Engineer: The target is a 3-hydroxylacyl-ACP dehydratase from a Gammaproteobacteria bacterium: MKLDRNAICELIPHAGTMCLLDGVETWDENRIICTARTHYSPDNPLRSARGVPAITALEYGAQAMAVHGGLRARIQRRCISNGYLAAVHDARFHIDRLDLVQQPLIIDAVRLISSDMNQIYQIEIRATKLSIAEARLTIINLLELER

The starting design is a 94-residue minibinder: GKTLIHTNDKKELTLAEPRADLAEVRRRLRADPEIKTVIVEFNSDEATDELVAELKKFIYDELDDIYNDDSDDDSEYTFPLGLGGFTHIISMKK

Modelled complex:
């Protein structure tokens, strides 16, 4: 099931230029594949004097996890709970700057572990055949109203 | 409100206000390498898109400097995810 940018921005707490993803290509209970072209946009809010650093790929991964969590919550008819990125493990970046990649990013997020408080995903980001980044991300859900 | 920047017993540096002096945060992070976590607390009413972007830009700029400084080891970092706007936590783990 595909989603466009407007649908994505309704599922996460970001709007405007801070909503970095532009599409969901497919997803299921344990995996989501997103696309983005904002990494080479002049108005990317994470742009600095050094361009858009490769480490910001982690934010693209975190937003993919948030979209996936929102989609899963919607199917289960639950409220979307607040969460935060608690840990990054085994992070590898194979380039220095995202803004020099003139191809769409593919953000591939696979859910490894799901508990009441913790969600752990393996994140891989690529552009065509170019591997850009991988990391294992942990999100901790805040204790708020859930079904 | 006044900005509170303090470090607790777990070596967590907390910013009680999102418009805290980020230059001071940077100085404290670089002065004490045992600080692995930065917590930014603010109400959801204060969490505008522009403020979140400014905080995340600062966070990723600092991590980029640390990652590219002189270490290529597989250091682990913990980052706040700005969902909901209540708590933003940055943690750096080895």

How does it sit?

Analyst: All structures and binding outcomes here are computed predictions, not laboratory measurements. Residues are the binder's unless marked as the target's. On helix 2, Lys56 and Tyr60 both bond to target Glu59, while Asp64 and Asp65 form salt bridges with target Arg50. On strand 3, Tyr77 and Phe79 pair backbone to backbone with target Val88 and Leu85.

Engineer: What do Asp65 to Val and Ile90 to Leu do?

Analyst: Asp65 pairs with target Arg50, while Ile90, on strand 4, has no stable contact. The mutant is a better predicted binder, and both edits stay. Neither new residue holds the target, the pose shifts, and Lys57 loses its hydrogen bond to the backbone of target Arg47. The contacts don't explain the gain.

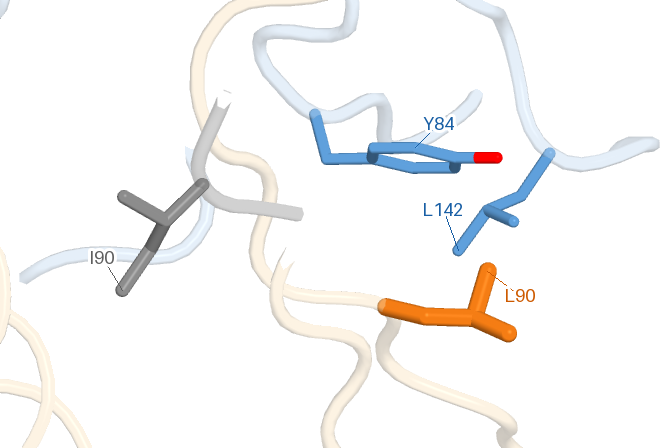
Ile90 to Leu near target Tyr84 and Leu142, with the old binder overlaid on the new pose, the old side chain gray, the new orange and target residues blue. Each close-up shows one of several predicted models, with close polar atoms joined by dashes; only those that persist from model to model count as bonds in the text.

Engineer: What about Val65 to Asp with Tyr67 to Phe?

Analyst: On helix 2, Val65 makes no lasting contact and Tyr67 grazes target Ile55. This is a predicted loss against the best design so far. Phe67 rests against target Ile55 and Phe93, but the pose moves, Asp65 regains no salt bridge, and Asp64 leaves target Pro53. The shift may cost more than the new packing returns.

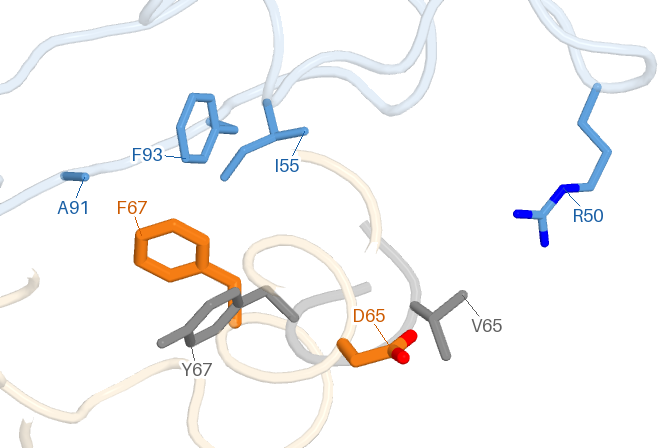
Tyr67 to Phe and Val65 to Asp, with target Arg50, Ile55, Ala91 and Phe93.

Engineer: And Tyr67 to Phe with Asp69 to Ser and Pro80 to Val?

Analyst: Tyr67 brushes target Ile55; loop residue Asp69 and Pro80, on strand 3, have no regular partner. The predicted gain is large, and all three edits carry forward. Phe67 settles against target Ile55, and in a shifted pose Met92 gains target Leu58, Val88 and Phe93. Covering that hydrophobic patch probably helps, though no single edit can take the credit.

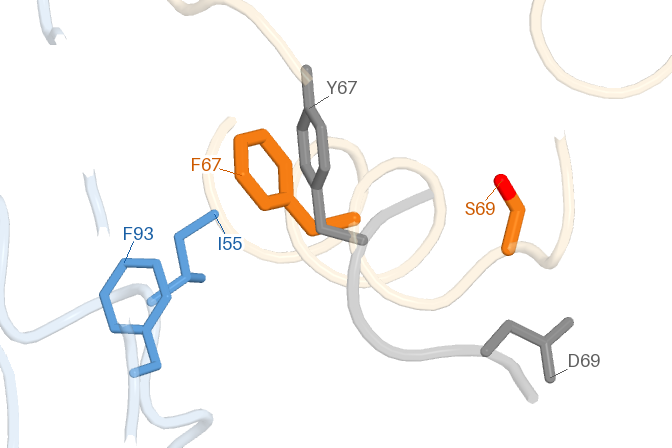
Tyr67 to Phe and Asp69 to Ser, with target Ile55 and Phe93.

Engineer: How do Val52 to Ile, Val65 to Asp and His88 to Lys fare?

Analyst: Val52, on helix 2, skims target His14, His88 on strand 4 skims target Tyr84, and Val65 is free of the target. The mutant underperforms in silico. Asp65 and Asp61 form salt bridges with target Arg50, and Lys88 lies against target Tyr84. However, Asp49 and Ala53 leave target Ala15 and Pro45, and Tyr60 loses its bond to the backbone of target Glu59. Extra charge pairs may not compensate for a less well seated helix.

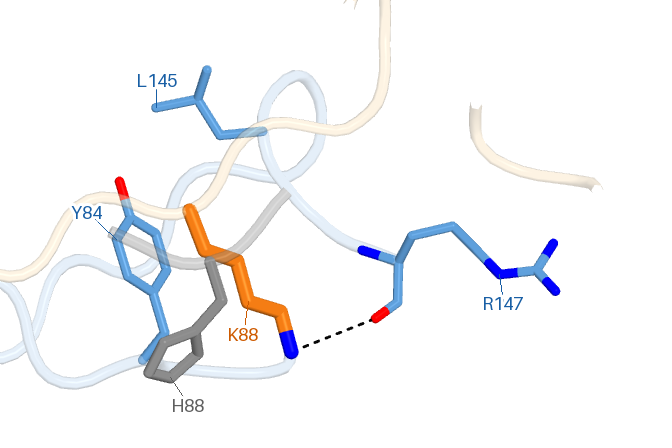
His88 to Lys, with target Tyr84, Leu145 and Arg147.

Engineer: What happens with Lys57 to Pro and Met92 to Asn?

Analyst: Lys57 lies against target Leu46 and Ser48, and Met92 covers target Ile55, Leu58, Val88 and Phe93. The result is a far poorer predicted binder, with no reliable pose. Proline may disrupt helix 2, and polar asparagine suits a hydrophobic patch badly; either could be responsible.

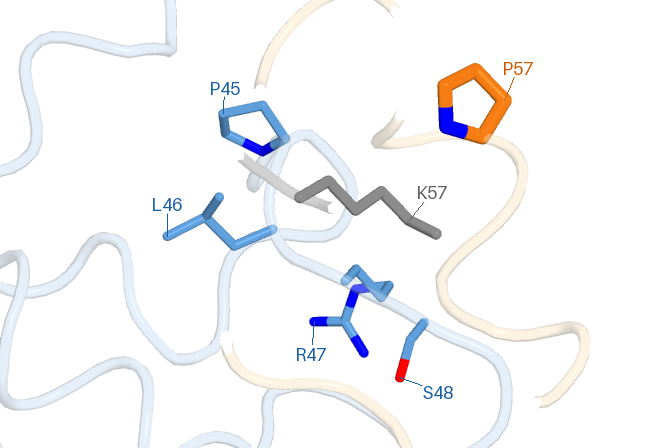
Lys57 to Pro, overlaid on the earlier pose, with target Pro45, Leu46, Arg47 and Ser48.

Engineer: And Val52 to Ile, Phe67 to Leu and Met92 to Leu?

Analyst: Val52 grazes target His14, Phe67 meets target Ile55, and Met92 sits on the hydrophobic patch. This one is a predicted loss. Ile52 and Leu67 keep their predecessors' contacts, but Leu92 has no stable hold. Shorter, branched leucine may lack methionine's reach, although that edit isn't isolated.

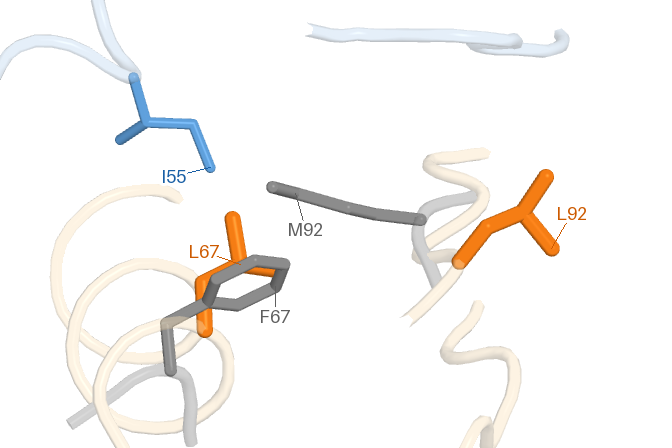
Met92 to Leu and Phe67 to Leu, with target Ile55 and the old binder overlaid on the new pose.

Engineer: What of Asp49 to Tyr, Tyr60 to Arg and Asp64 to Gly?

Analyst: Along helix 2, Asp49 touches target Ala15, Tyr60 nestles among target Leu46, Ile55, Thr56 and Glu59, and Asp64 holds target Arg50 and Pro53. The predicted loss is large, and the binder cannot be placed with confidence. Removing a hydrogen-bonding aromatic ring and a salt bridge together is a plausible cause, and glycine may also loosen the helix.

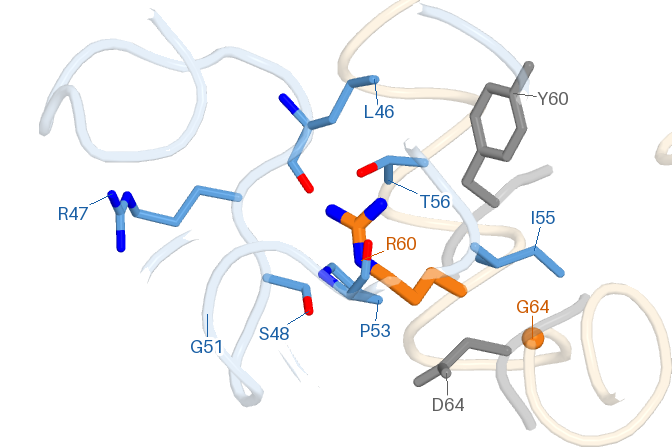
Tyr60 to Arg and Asp64 to Gly, overlaid on the earlier pose, with target Leu46, Pro53, Ile55 and Thr56.

Engineer: How about Thr87 to Ser and Ile89 to Gln, on strand 4?

Analyst: Thr87 brushes target Gly83 and Tyr84. Ile89 leans on target Leu85 and shares a backbone hydrogen bond with target Ala86. Predicted binding is about the same, so neither edit is kept. Both new residues make only glancing contact, and Met92 loses target Phe93, suggesting some slack along this strand.

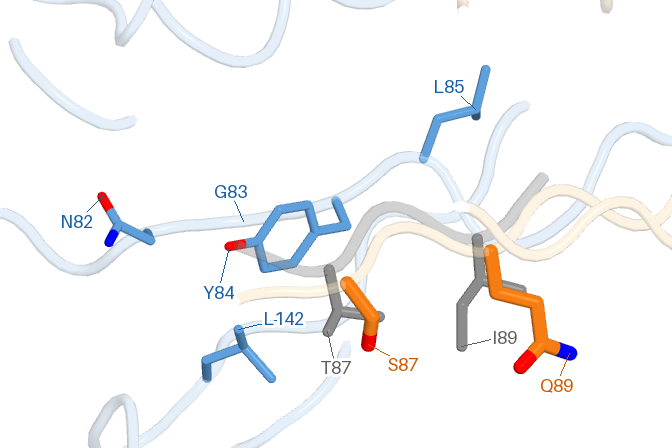
Ile89 to Gln and Thr87 to Ser, with target Gly83, Tyr84 and Leu85.

Engineer: And Thr87 to Ser with His88 to Trp?

Analyst: Both old residues lightly touch target Tyr84, and Thr87 also skims target Gly83. The mutant underperforms in silico. Ser87 and Trp88 only graze target Tyr84, and Asp49 leaves target Ala15. Since Ser87 is tolerated in the previous mutant, tryptophan's bulk is the likelier cause.

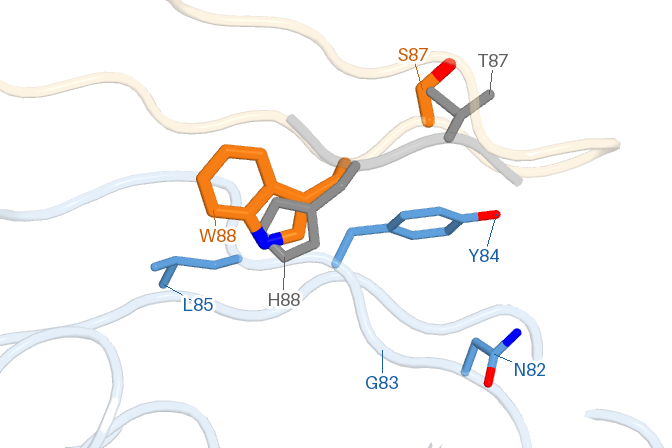
Thr87 to Ser and His88 to Trp, with target Asn82, Gly83, Tyr84 and Leu85.

Engineer: What do Pro18 to Asn and Ile59 to Met do?

Analyst: Pro18, on helix 1, and Ile59, on helix 2, have no consistent target contact. The mutant outperforms the best design so far in silico, and both edits are kept. Neither new residue engages the target, but Lys57 regains its bond to the backbone of target Arg47. The effect may be indirect, through how the helices settle.

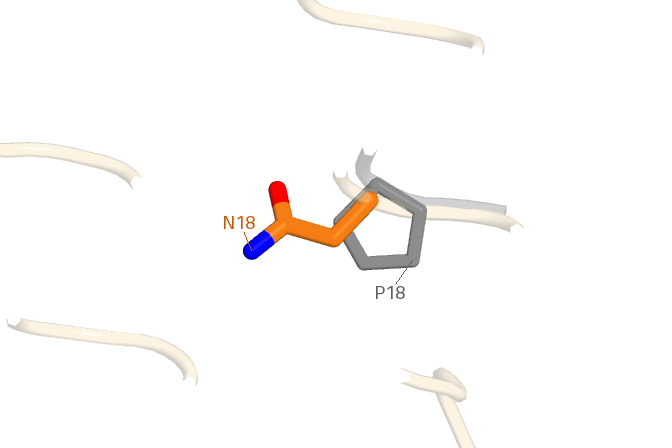
Pro18 to Asn, with no target residue near enough to draw.

Engineer: And Asp49 to Glu, Phe67 to Tyr and Leu90 to Met?

Analyst: Asp49 touches target Ala15, Leu90 now meets target Val88, and Phe67 no longer has a stable partner. The prediction is essentially level, and the edits are dropped. Glu49 adds target His14, and Met90 keeps target Val88. Tyr67 reaches target Ile55 and Phe93 and hydrogen-bonds to the backbone of target Ala91. More contacts need not mean better predicted binding.

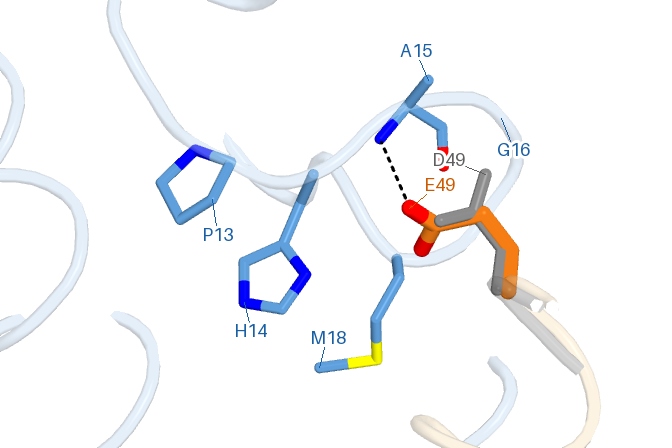
Asp49 to Glu, with target Pro13, His14, Ala15, Gly16 and Met18.

Engineer: What about Ser44 to Ala and His88 to Lys?

Analyst: Ser44 sits in a loop with no hold on the target, and His88 now rests against target Tyr84. There is little predicted change, and neither edit stays. Lys88 forms a salt bridge with target Glu59 while Ala53 leaves target Pro45, so the effects may cancel.

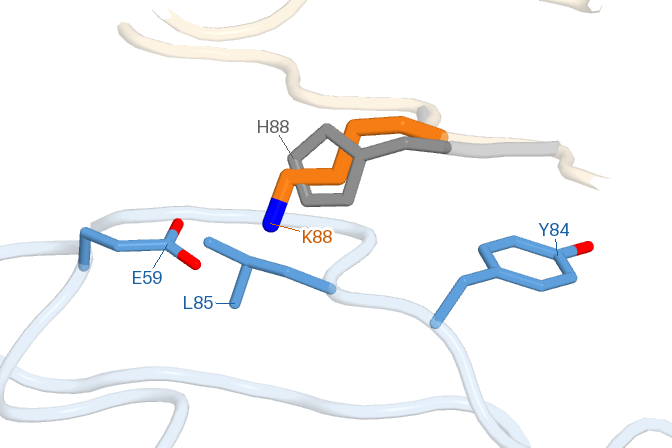
His88 to Lys, with target Glu59, Tyr84 and Leu85.

Engineer: How do Ile5 to Ser and Ile89 to Arg compare?

Analyst: Ile5, on strand 1, has no target partner, while Ile89 holds target Leu85 and Ala86. The mutant roughly ties in silico and is set aside. Ser5 remains unengaged, and Arg89 lies against target Tyr84 instead, where its long side chain may replace some lost packing.

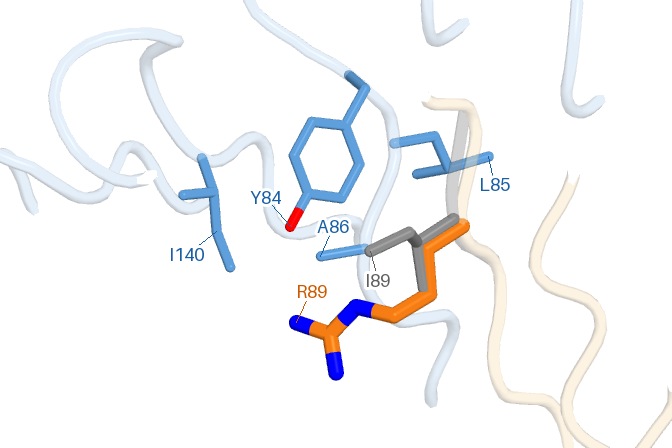
Ile89 to Arg, with target Tyr84, Leu85, Ala86 and Ile140.

Engineer: And Val52 to Asn with Ile89 to Lys?

Analyst: Val52 skims target His14, and Ile89 holds target Leu85 and Ala86. Predicted binding hardly moves, so the best design so far stands. Asn52 loses touch, Lys89 only brushes the target strand, and Lys57 loses its bond to target Arg47, while Phe67 gains target Phe93. Both edited positions appear to tolerate polar side chains.

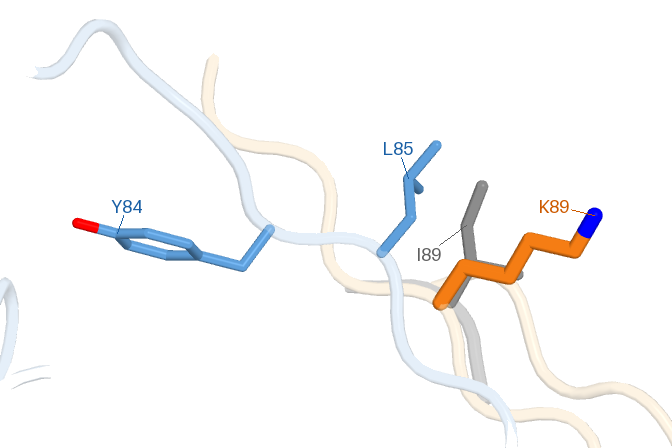
Ile89 to Lys, with target Tyr84 and Leu85.

Engineer: What comes of Phe86 to Ser, Ser91 to Phe and Met92 to Tyr?

Analyst: On strand 4, Phe86 contacts target His14 and Asn82, Ser91 pairs backbones with target Ala86 and Val88, and Met92 covers the hydrophobic patch. This is a far poorer predicted binder, and its placement is uncertain. Losing a ring at one end and adding bulk at the other may upset the strand pairing, but the edits can't be separated.

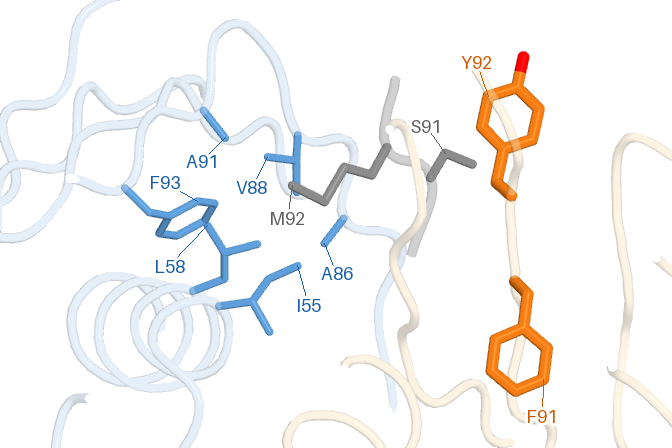
Met92 to Tyr and Ser91 to Phe, overlaid on the earlier pose, with target Ile55, Leu58, Ala86, Val88 and Phe93.

Engineer: What about Glu34 to Asp and Leu90 to Ile?

Analyst: Loop residue Glu34 makes no lasting contact, and Leu90 sits against target Val88. The outcome is about even in silico, and neither edit is adopted. Asp34 stays unengaged and Ile90 keeps the same partner, as might be expected of such similar side chains.

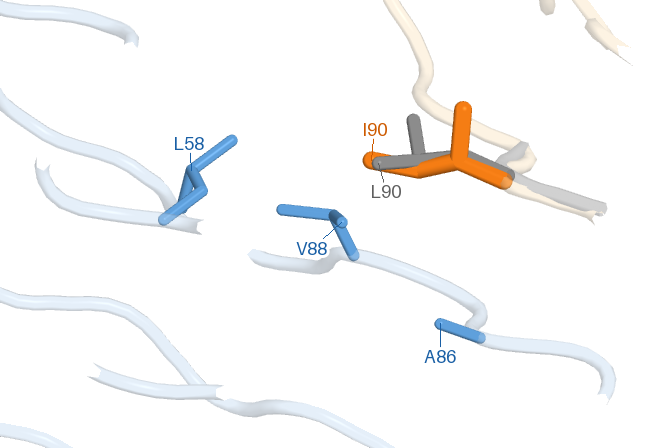
Leu90 to Ile, with target Leu58, Ala86 and Val88.

Engineer: And Asp49 to Leu, Phe67 to Pro and Ile89 to Val?

Analyst: Asp49 touches target Ala15, Phe67 has no firm contact, and Ile89 holds target Leu85 and Ala86. A large predicted loss follows, without a dependable pose. Position 89 tolerates bigger changes, so suspicion falls on proline distorting helix 2, or on leucine replacing the acid at 49.

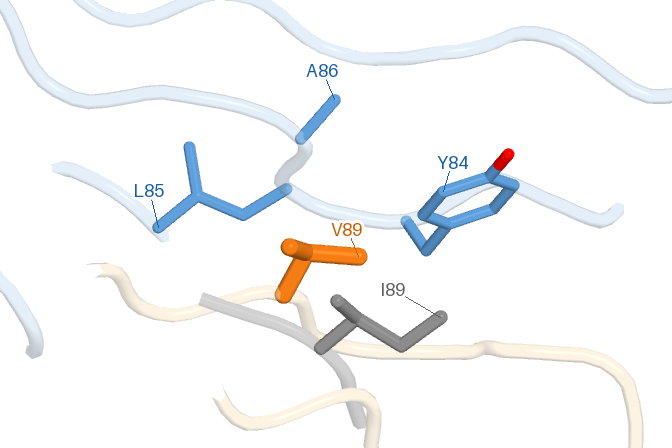
Ile89 to Val, with target Tyr84, Leu85 and Ala86.

Engineer: Which design is best overall?

Analyst: It carries Pro18 to Asn, Ile59 to Met, Asp65 to Val, Tyr67 to Phe, Asp69 to Ser, Pro80 to Val and Ile90 to Leu. It is a far better predicted binder than the start, with a confidently modelled interface in which strand 4 pairs with the target in place of strand 3.

Its sequence is: GKTLIHTNDKKELTLAENRADLAEVRRRLRADPEIKTVIVEFNSDEATDELVAELKKFMYDELDVIFNSDSDDDSEYTFVLGLGGFTHILSMKK

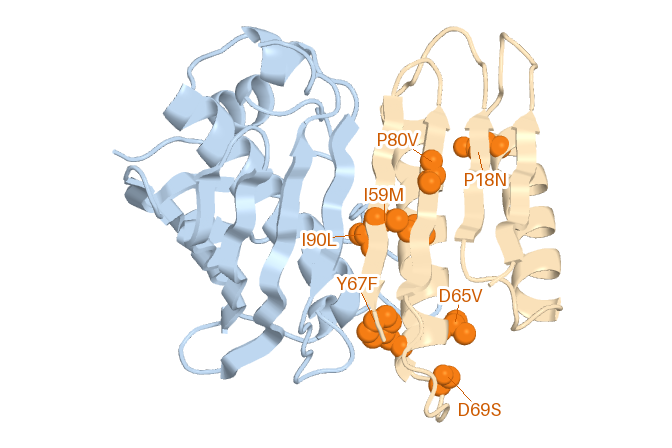
The whole final complex, with the target pale blue, the binder pale orange and side chains that differ from the start as orange spheres.

Engineer: What does this target want from a binder?

Analyst: The predictions favor a helix and a strand working together. The helix places lysine at 56 and tyrosine at 60 against target Glu59, lysine at 57 along target Leu46 to Ser48, and an acid at 64 by target Arg50. The strand pairs its backbone with target Ala86 and Val88, carrying an aromatic ring at 86, a hydrophobic side chain at 90, small serine at 91, and flexible methionine at 92 for target Ile55, Leu58, Val88 and Phe93. Position 89 is permissive.

The predictions disfavor mutants that put proline in helix 2, replace Met92, remove Tyr60 and Asp64 together, restore Asp65 or put tryptophan at 88, though each of these comes with other edits. The predicted gains come mostly from edits with little direct contact, so residues that may set the pose deserve attention alongside those that touch the target.